Reading a modelled antibody interface on an ABM domain protein, one mutation at a time

The target is an ABM domain-containing protein from the Terrabacteria group, and the sequence shown may be one domain of it. ABM domains are small folds named after the antibiotic biosynthesis monooxygenases.

Target sequence: MPFMIRFDQGTVTVEQYHAINQGLEDAGQGNPVGREYHVGYIEDDGRLSVVDIWDSMENFETFGETLLPVLEAVGADAGEPRILPVDNIILGQ

The site is built mainly on a helical stretch of the target running from Met57 to Leu68, where oily side chains (Met57, Phe60, Phe63, Leu67, Leu68) alternate with acidic ones (Glu58, Glu61, Glu65). Around it lie the target's Met1, Pro2, Phe3 and Phe7 near the start of the chain, and Glu80, Pro81, Ile83 and Pro85 further on. A binder here must therefore cover greasy surface while coping with several negative charges.

The binder is an antibody Fv, with a heavy-chain domain (VH) and a light-chain domain (VL). Residues are numbered sequentially along each chain as shown.

Starting design: VH: EVQLQQSGPELVKPGASVKVSCKASGYTSTNRIMYWVKQSHGKSLEWIGYILVIYLHTSYNQKFKGKATLTVDKSSSTAFMHLNSLTSEDSAVYYCARLEYYDDENTFYWGQGTSVTVSS VL: DIVLTQSPASLAVSLGQRATISCKASQSLLYKGYDYLNWYQQKPGQPPKLLIYAASNLASAIPARFSGSGSGTDFTLNIHPVQEEDAATYYCQQDFGLILTFGGGTKLEIK

In silico complex, binder last:
């Protein structure tokens, strides 16, 4: 069943966000198995936050094995994720 | 095979605290989610909370917020549940449980249980 | 919160007969063909033992006399033929999302 993952408790900058994405691509995880949707968005204070839709907790856990070393290499603090079960997804056109 | 070894029984007075441990061993699944479950004598099971170990994320059943605190020591592959301000209502067997897979087989591995008895 | 309602609360079944245990969920547990409903057996002083996962799949090393059926909100555990070692309490459990809930349990006695 799908989960919404929010990384909105950290101090990630826009520059760090792009470095993280590049690091994930370099590790072959630019399009990780089970991530159905990804949004990077800018908070009012300029921090970058993320919303993901993951198809399972297993796939999100597995992704962490790549994500955490990339965060460390960039020196980024994404904070503790918020994890919310998805009741419904309605796609746009 | 994953094995979950819990700490031994606790007999404590009201108002005390206890810390229950759950050591994981066996296969390389030490970063998987860990659940904690309460079972009062003669009653059903009730989840307390979980810790998503790789992300150090915790979530609690509303009933146990402020009562239970879940932590993990990754270096020893040991999860902990701290229960504070104990009352007779907290007397129960407490289990840790780990869910390994969702694809073909949804298998929970259970610890042997830790009896906590709160007596005046 | 997803509530699981088990019935009956207890039953006594003669050796060799069929035991039937019902579990009803307050909302559907079905997602993309997978029912997030499990069945457990528990004997006194022991942790729960998985019997059935995903509503109908027999767990490893569990005898074929145990079977699960149903989907969505209505689920059934069948034990046939009932043997003496089957005296235990049975629980349904859901893991739809990360929140676990359990049925109230069904105590099976062999008469």
């Amino acid at each position: 069943m799908p989960f919404m993952i929010r990384f909105d408790q950290g101090t990630v900058t826009v520059e760090q966000y792009h470095a993280i994405n590049q690091g994930l691509e370099d590790a072959g995880q630019g399009n990780p198995v089970g991530r159905e949707y990804h949004v990077g968005y800018i908070e009012d204070d300029g921090r970058l936050s993320v919303v993901d839709i993951w198809d399972s907790m297993e796939n999100f856990e597995t992704f962490g094995e790549t994500l955490l070393p990339v965060l460390e290499a960039v020196g980024a603090d994404a904070g503790e994720p918020r994890i919310l079960p998805v009741d419904n997804i309605i796609l746009g056109q | 095979e994953v094995q979950l070894q819990q700490s031994g029984p606790e007999l404590v007075k009201p108002g005390a605290s206890v810390k229950v441990s759950c050591k994981a061993s066996g296969y390389t699944s030490t970063n998987r989610i860990m659940y904690w479950v309460k079972q009062s004598h003669g009653k059903s099971l009730e989840w307390i909370g979980y810790i998503l170990v790789i992300y150090l994320h915790t979530s609690y059943n509303q009933k146990f917020k402020g009562k239970a605190t879940l932590t993990v020591d990754k270096s020893s592959s040991t999860a902990f549940m701290h229960l504070n301000s104990l009352t007779s209502e907290d007397s129960a067997v407490y289990y840790c449980a780990r869910l390994e897979y969702y694809d073909d087989e949804n298998t929970f591995y259970w610890g042997q249980g830790t009896s906590v008895t709160v007596s005046s | 919160d997803i509530v699981l309602t088990q019935s009956p609360a207890s039953l006594a079944v003669s050796l060799g007969q069929r035991a039937t245990i019902s579990c009803k969920a307050s909302q559907s547990l079905l997602y993309k063909g997978y029912d997030y409903l499990n069945w457990y057996q528990q004997k006194p002083g022991q942790p729960p033992k998985l019997l059935i996962y995903a509503a109908s799949n027999l767990a490893s090393a569990i005898p074929a006399r145990f079977s699960g059926s149903g989907s969505g909100t209505d689920f059934t555990l069948n034990i046939h033929p009932v043997q003496e070692e089957d005296a235990a309490t049975y629980y349904c459990q859901q893991d739809f999302g990360l929140i676990l809930t359990f049925g109230g349990g069904t105590k099976l006695e062999i008469k």

Every structure and every ranking below comes from computation; nothing has been measured, and whether any of these designs really binds is unknown. Each design is compared with the working design, meaning the best one so far, which begins as the starting design.

VH Leu56 sits in CDR-H2, near the edge of the interface. What does Leu56→Val do?

Result: The mutation is predicted to be neutral, and the working design is unchanged. Leu56 only grazes the target's Glu80, and Val56 does the same. Trimming an oily side chain that has little to hold probably costs little.

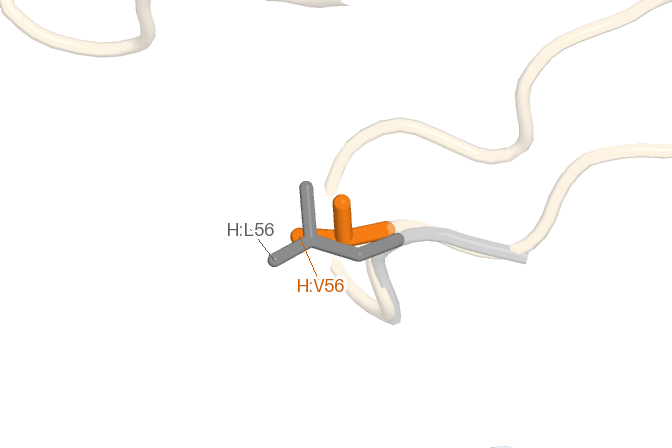
Close-up of VH Leu56→Val, with the old side chain in gray and the new one in orange; the target's residues would be blue, but none is close enough to be drawn. These views use one predicted model apiece and draw its polar contacts as dashes; the text counts only contacts that most of the models share.

Now take two CDR-H2 residues together: VH Tyr55→Arg + Thr58→Ala. How does the pair rank?

Result: It ranks far worse, so the working design stays. Tyr55 had touched the target's Phe7, Phe60, Gly64, Leu68 and Pro81, and its side chain had hydrogen bonded to the backbone of Phe60 and Gly64. Thr58 had made a backbone hydrogen bond to Glu80. The model places neither replacement with confidence. A charged arginine probably suits this oily pocket poorly, but the pair cannot show how much each mutation contributes.

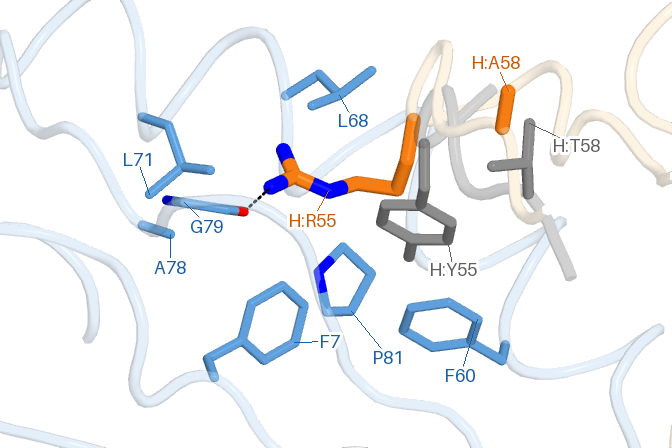
Close-up of VH Tyr55→Arg and Thr58→Ala, with the target's Phe7, Phe60, Leu68, Leu71, Ala78, Gly79 and Pro81.

VH Ile33 lies in CDR-H1. What happens with Ile33→Met?

Result: Predicted affinity neither rises nor falls appreciably, and the mutation is not carried forward. Ile33 offers its backbone to the target's Glu61 as a hydrogen bond, and Met33 keeps that bond. Since the contact does not depend on the side chain, swapping one oily residue for another plausibly matters little.

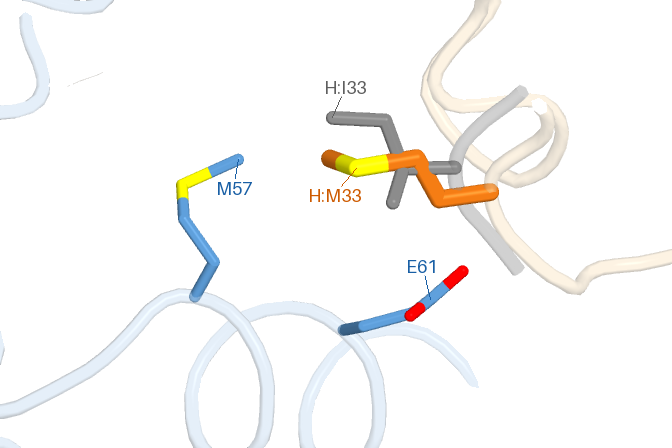
Close-up of VH Ile33→Met, with the target's Met57 and Glu61.

What if CDR-H2 loses its histidine, through VH His57→Ala?

Result: This design ranks level with the working design, which remains in place. His57 had hydrogen bonded to Glu80 and to the backbone of Pro81, while touching Glu80 and Ile83. Ala57 keeps only contacts with Glu80 and Pro81, though VH Leu52 now reaches Ile83. Losing polar bonds without a penalty suggests that they add little in this model.

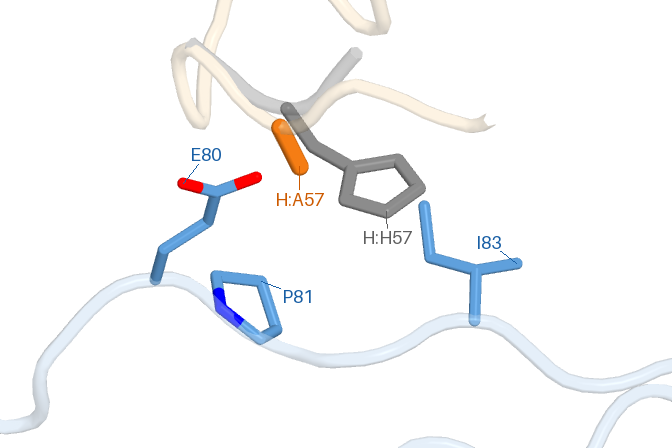
Close-up of VH His57→Ala, with the target's Glu80, Pro81 and Ile83.

Moving to the light chain, how does a hydroxyl fare in CDR-L3, with VL Phe96→Tyr?

Result: The mutation is predicted to be neutral, and the working design keeps Phe96. Both side chains rest against the target's Met1, and VH His57 also gains contact with Pro81. Tyrosine and phenylalanine share an aromatic ring, which is probably what this contact needs.

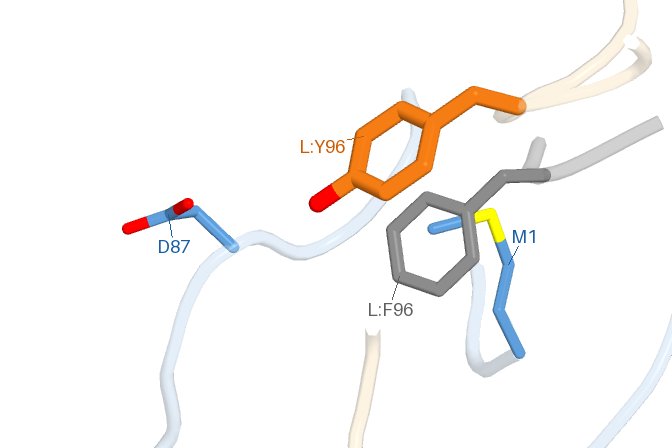
Close-up of VL Phe96→Tyr, with the target's Met1 and Asp87.

Return to VH position 55, this time alone. What does Tyr55→Met do?

Result: It underperforms the working design in silico and is set aside. Met55 still touches Phe60 and Leu68, but contacts with Phe7, Gly64 and Pro81 disappear, as do both hydrogen bonds to the target's backbone. Nearby, His57 loses its backbone bond to Pro81. Methionine is oily enough for the pocket but has neither the ring nor the hydroxyl, a likely reason for the drop.

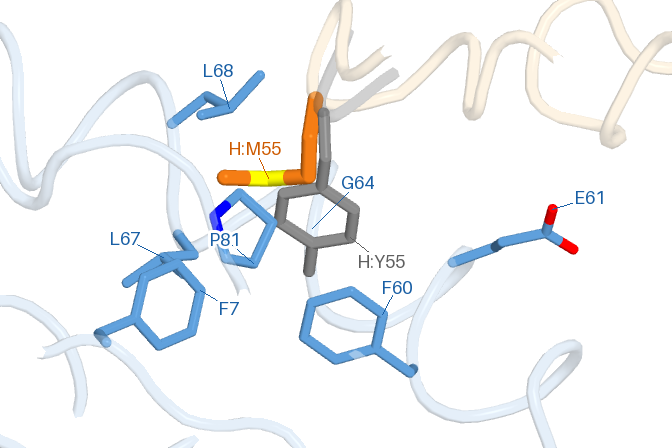
Close-up of VH Tyr55→Met, with the target's Phe7, Phe60, Glu61, Gly64, Leu67, Leu68 and Pro81.

Can a smaller, polar ring serve at position 55, while CDR-H3 loses a hydroxyl? The design is VH Tyr55→His + Tyr101→Phe.

Result: It ranks worse, and the working design stands. His55 keeps a hydrogen bond to the backbone of Phe60 but not the one to Gly64, and it no longer touches Phe7, Leu68 or Pro81. Phe101 still touches Glu58, as Tyr101 did. VH Asn31 gains a hydrogen bond to the target's Thr62, yet Ile33 gives up its backbone bond to Glu61. The smaller ring's poorer coverage of the oily surface may explain the result, though the two mutations are not separated.

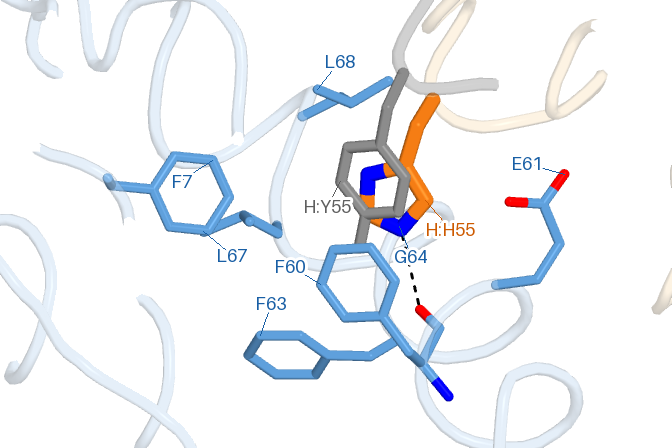
Close-up of VH Tyr55→His, with the target's Phe7, Phe60, Glu61, Phe63, Gly64, Leu67 and Leu68.

VH Leu52 is in CDR-H2, facing the target's helical stretch. What does shortening it by Leu52→Val do?

Result: The mutation is predicted to be beneficial, and this becomes the working design. Val52 itself touches less, keeping Met57 but losing Phe60 and Glu61. Its neighbours make up for it: Ile33 now touches Glu61, and Tyr101 both touches Glu61 and hydrogen bonds to it. A smaller side chain may leave room for these residues to approach.

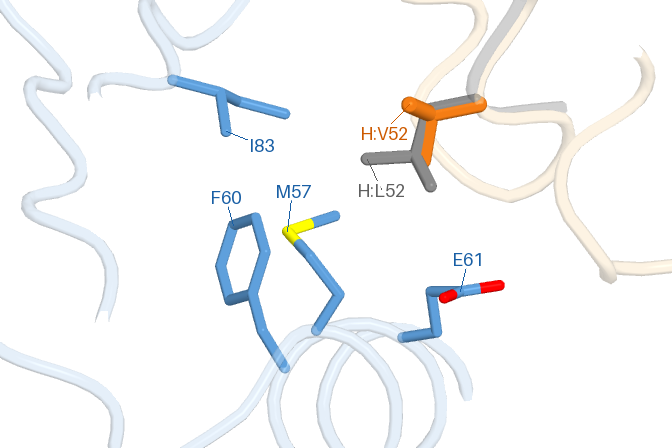
Close-up of VH Leu52→Val, with the target's Met57, Phe60, Glu61 and Ile83.

With Val52 now in place, what follows from VH Val52→Pro + VL Leu98→Phe, one mutation in CDR-H2 and one in CDR-L3?

Result: Predicted affinity falls sharply, and neither mutation is kept. Val52 had touched Met57, and Leu98 had touched Phe3 and Met57; the model is unsure where either new side chain goes. Proline restricts the backbone, which could disturb the loop, but the larger Phe98 might share the blame.

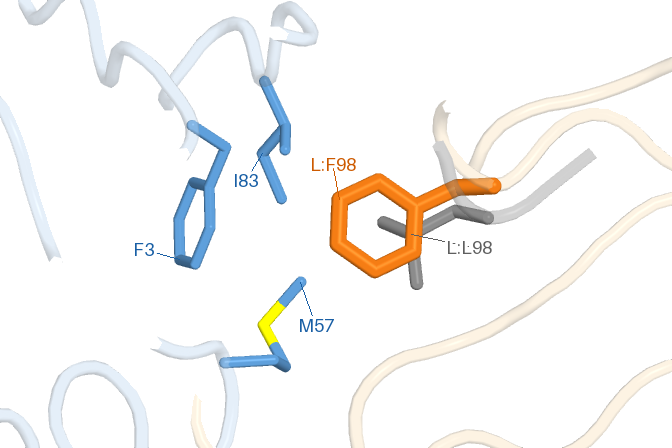
Close-up of VL Leu98→Phe, with the target's Phe3, Met57 and Ile83.

How does the working design take VH Leu56→Gly + Tyr101→Phe, in CDR-H2 and CDR-H3?

Result: The pair is predicted to be neutral, so nothing changes. Gly56 grazes Glu80 just as Leu56 did. Phe101, lacking the hydroxyl, loses the hydrogen bond and the contact with Glu61 but still touches Glu58. Ile33 also leaves Glu61, while Val52 reaches it. That exchange may balance the loss, and the bond from Tyr101 looks helpful at most, not essential.

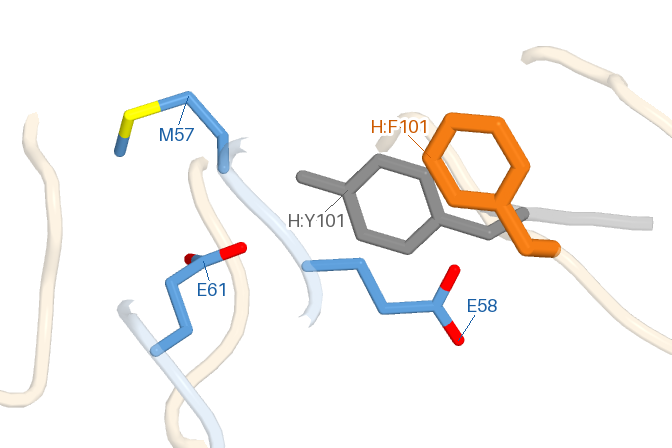
Close-up of VH Tyr101→Phe, with the target's Met57, Glu58 and Glu61.

Suppose the aromatic ring moves one place along CDR-H2, with VH Ile54→Tyr + Tyr55→Met. Does the interface accept it?

Result: This design ranks far worse and is dropped. Ile54 had sat against Glu61, Gly64 and Glu65, whereas Tyr54 makes only glancing contact there. Met55 touches Phe7 and Leu68 but has lost the hydrogen bonds to the backbone of Phe60 and Gly64, and Thr58 loses its backbone bond to Glu80. The bulkier Tyr54 probably fits less well than isoleucine. Met55 alone was also unfavorable in the earlier background, so the fall cannot be pinned on one mutation.

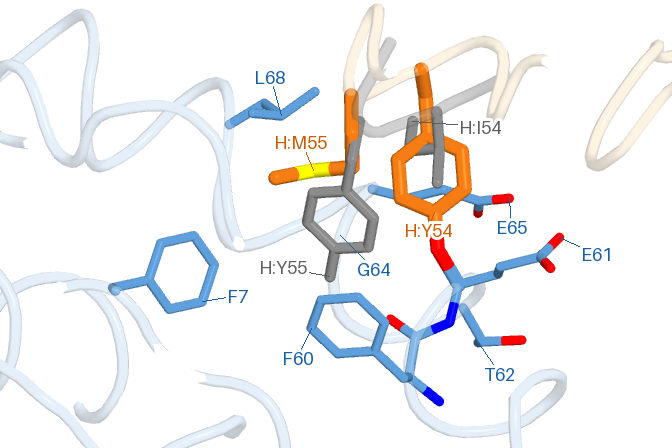
Close-up of VH Ile54→Tyr and Tyr55→Met, with the target's Phe7, Phe60, Glu61, Thr62, Gly64, Glu65 and Leu68.

What if position 55 keeps its ring but loses its hydroxyl, while position 52 changes too: VH Val52→Pro + Tyr55→Phe?

Result: It underperforms by a wide margin in silico, and the working design holds. Neither new side chain is placed with confidence, so the contacts of Val52 with Met57, and all those of Tyr55, can no longer be relied on. Proline at 52 is common to two steep falls, which makes it a suspect. Phe55 cannot form the side-chain hydrogen bonds of tyrosine and may contribute as well.

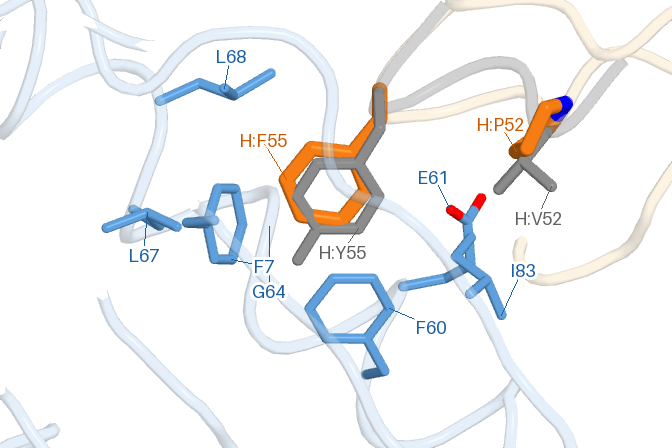
Close-up of VH Val52→Pro and Tyr55→Phe, with the target's Phe7, Phe60, Glu61, Gly64, Leu67, Leu68 and Ile83.

Next, two trims in CDR-H2 are combined: VH Leu56→Val + His57→Ala. How does the pair rank with Val52 present?

Result: The pair outperforms the working design in silico and replaces it. Val56 still only skims Glu80. Ala57 gives up the hydrogen bonds of His57 and touches Pro81 alone. Meanwhile Thr58 gains a hydrogen bond to Glu80, and Val52 gains contact with Glu61. Smaller side chains may let the loop settle more favorably. Each mutation was neutral alone in the starting design, so the gain belongs to the pair in this background.

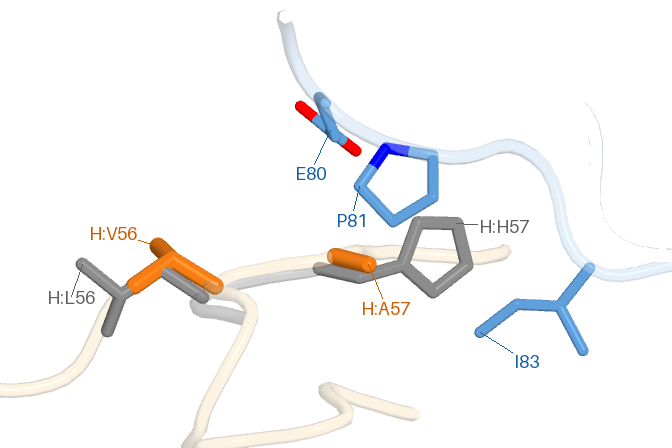
Close-up of VH Leu56→Val and His57→Ala, with the target's Glu80, Pro81 and Ile83.

VL Ile99, in CDR-L3, has no steady contact with the target. Does a long, charged side chain help, as in Ile99→Arg?

Result: The mutation is predicted to be neutral and is not carried forward. Arg99 does reach the target's Pro85, a new contact. Proline offers no charge to pair with arginine, which may be why the extra reach brings no gain.

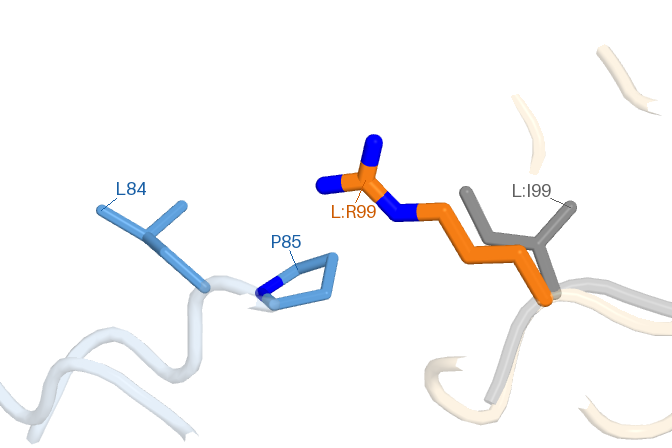
Close-up of VL Ile99→Arg, with the target's Leu84 and Pro85.

Does VL Phe96→Tyr behave differently now that CDR-H2 has changed?

Result: No clear change is predicted, and Phe96 stays. As before, either aromatic ring rests against Met1. The added hydroxyl gains no listed contact with the target, which fits the flat outcome.

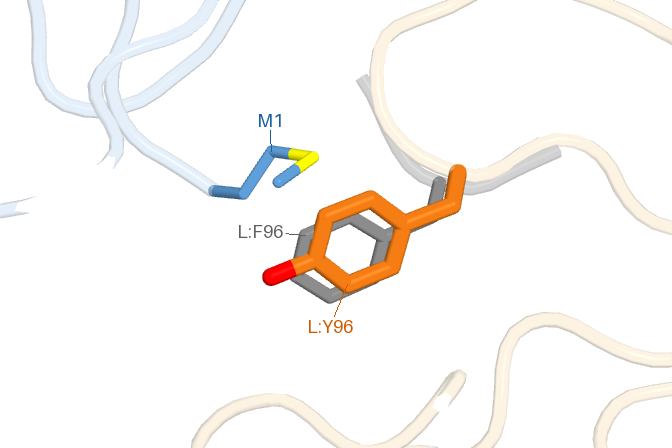
Close-up of VL Phe96→Tyr in the later working design, with the target's Met1.

Finally, can more bulk in CDR-H2 cover more of the helix? The design is VH Val52→Leu + Tyr55→Trp.

Result: It ranks lower, and the working design is kept. Trp55 touches more of the target, adding Phe7, Phe63, Leu67 and Leu68, but loses the hydrogen bond to the backbone of Gly64. Leu52 gains Phe60 and loses Glu61, while Ile33 loses Met57. Wider contact evidently does not guarantee a better ranking. The lost polar bond and the return of the larger Leu52 are both plausible causes, and the pair does not separate them.

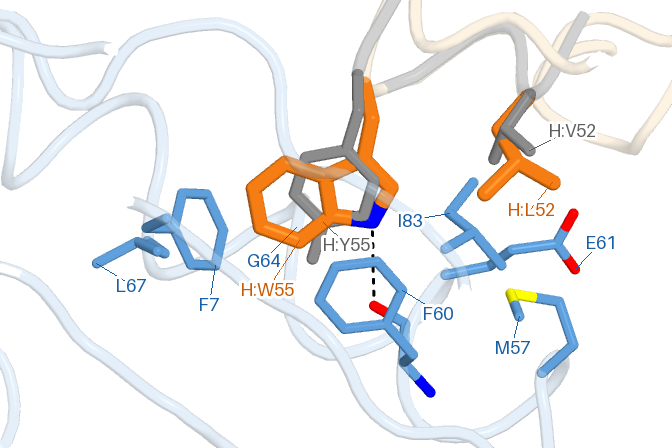
Close-up of VH Val52→Leu and Tyr55→Trp, with the target's Phe7, Met57, Phe60, Glu61, Gly64, Leu67 and Ile83.

The overall best is therefore the starting design with three VH mutations, Leu52→Val + Leu56→Val + His57→Ala. It is predicted to outperform the starting design, and its interface is modelled with confidence.

Final design: VH: EVQLQQSGPELVKPGASVKVSCKASGYTSTNRIMYWVKQSHGKSLEWIGYIVVIYVATSYNQKFKGKATLTVDKSSSTAFMHLNSLTSEDSAVYYCARLEYYDDENTFYWGQGTSVTVSS VL: DIVLTQSPASLAVSLGQRATISCKASQSLLYKGYDYLNWYQQKPGQPPKLLIYAASNLASAIPARFSGSGSGTDFTLNIHPVQEEDAATYYCQQDFGLILTFGGGTKLEIK

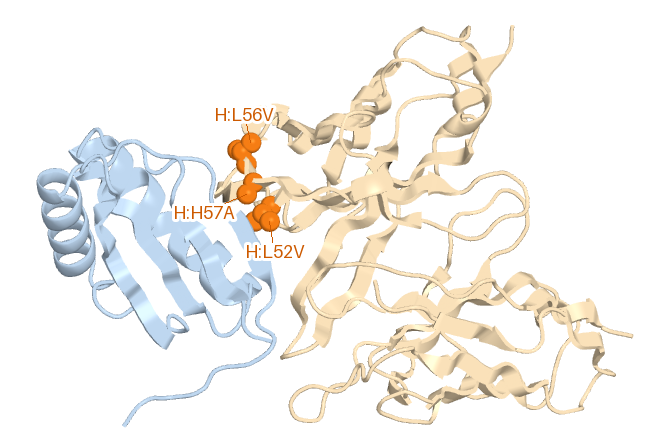
The whole final complex, with the target in pale blue, the binder in pale orange, and the side chains that differ from the start as orange spheres.

What does this target want from a binder? The predictions favor a CDR-H2 that is compact around one well-placed tyrosine. VH Tyr55 carries the center: its ring covers Phe60 and Pro81, and its side chain hydrogen bonds to the backbone of Phe60 and Gly64. Methionine alone ranks worse there, and every design with arginine, histidine, phenylalanine or tryptophan also falls, though each of those came with a second mutation.

At VH 52, beside Met57 and Glu61, the predictions favor valine over leucine. Proline is best avoided, with the caution that it was never tried alone. Small residues at VH 56 and 57 are favored as a pair once Val52 is present. Isoleucine at VH 54 appears to suit the surface around Glu61, Gly64 and Glu65, while the evidence against tyrosine there is tangled with the loss of Tyr55. Thr58 is worth keeping for its bonds to Glu80, although its own weight is untested.

Other positions are more forgiving. VH 33 accepts isoleucine or methionine, at least in the starting design. VH 101 needs an aromatic ring near Glu58 more clearly than it needs a hydroxyl, as far as paired mutations can show. On the light chain, VL 96 takes phenylalanine or tyrosine against Met1, and VL 99 gains nothing from a positive charge. VL Tyr31 and Tyr36 also hold Met1 in the final model, but neither was varied, so their importance remains an open question.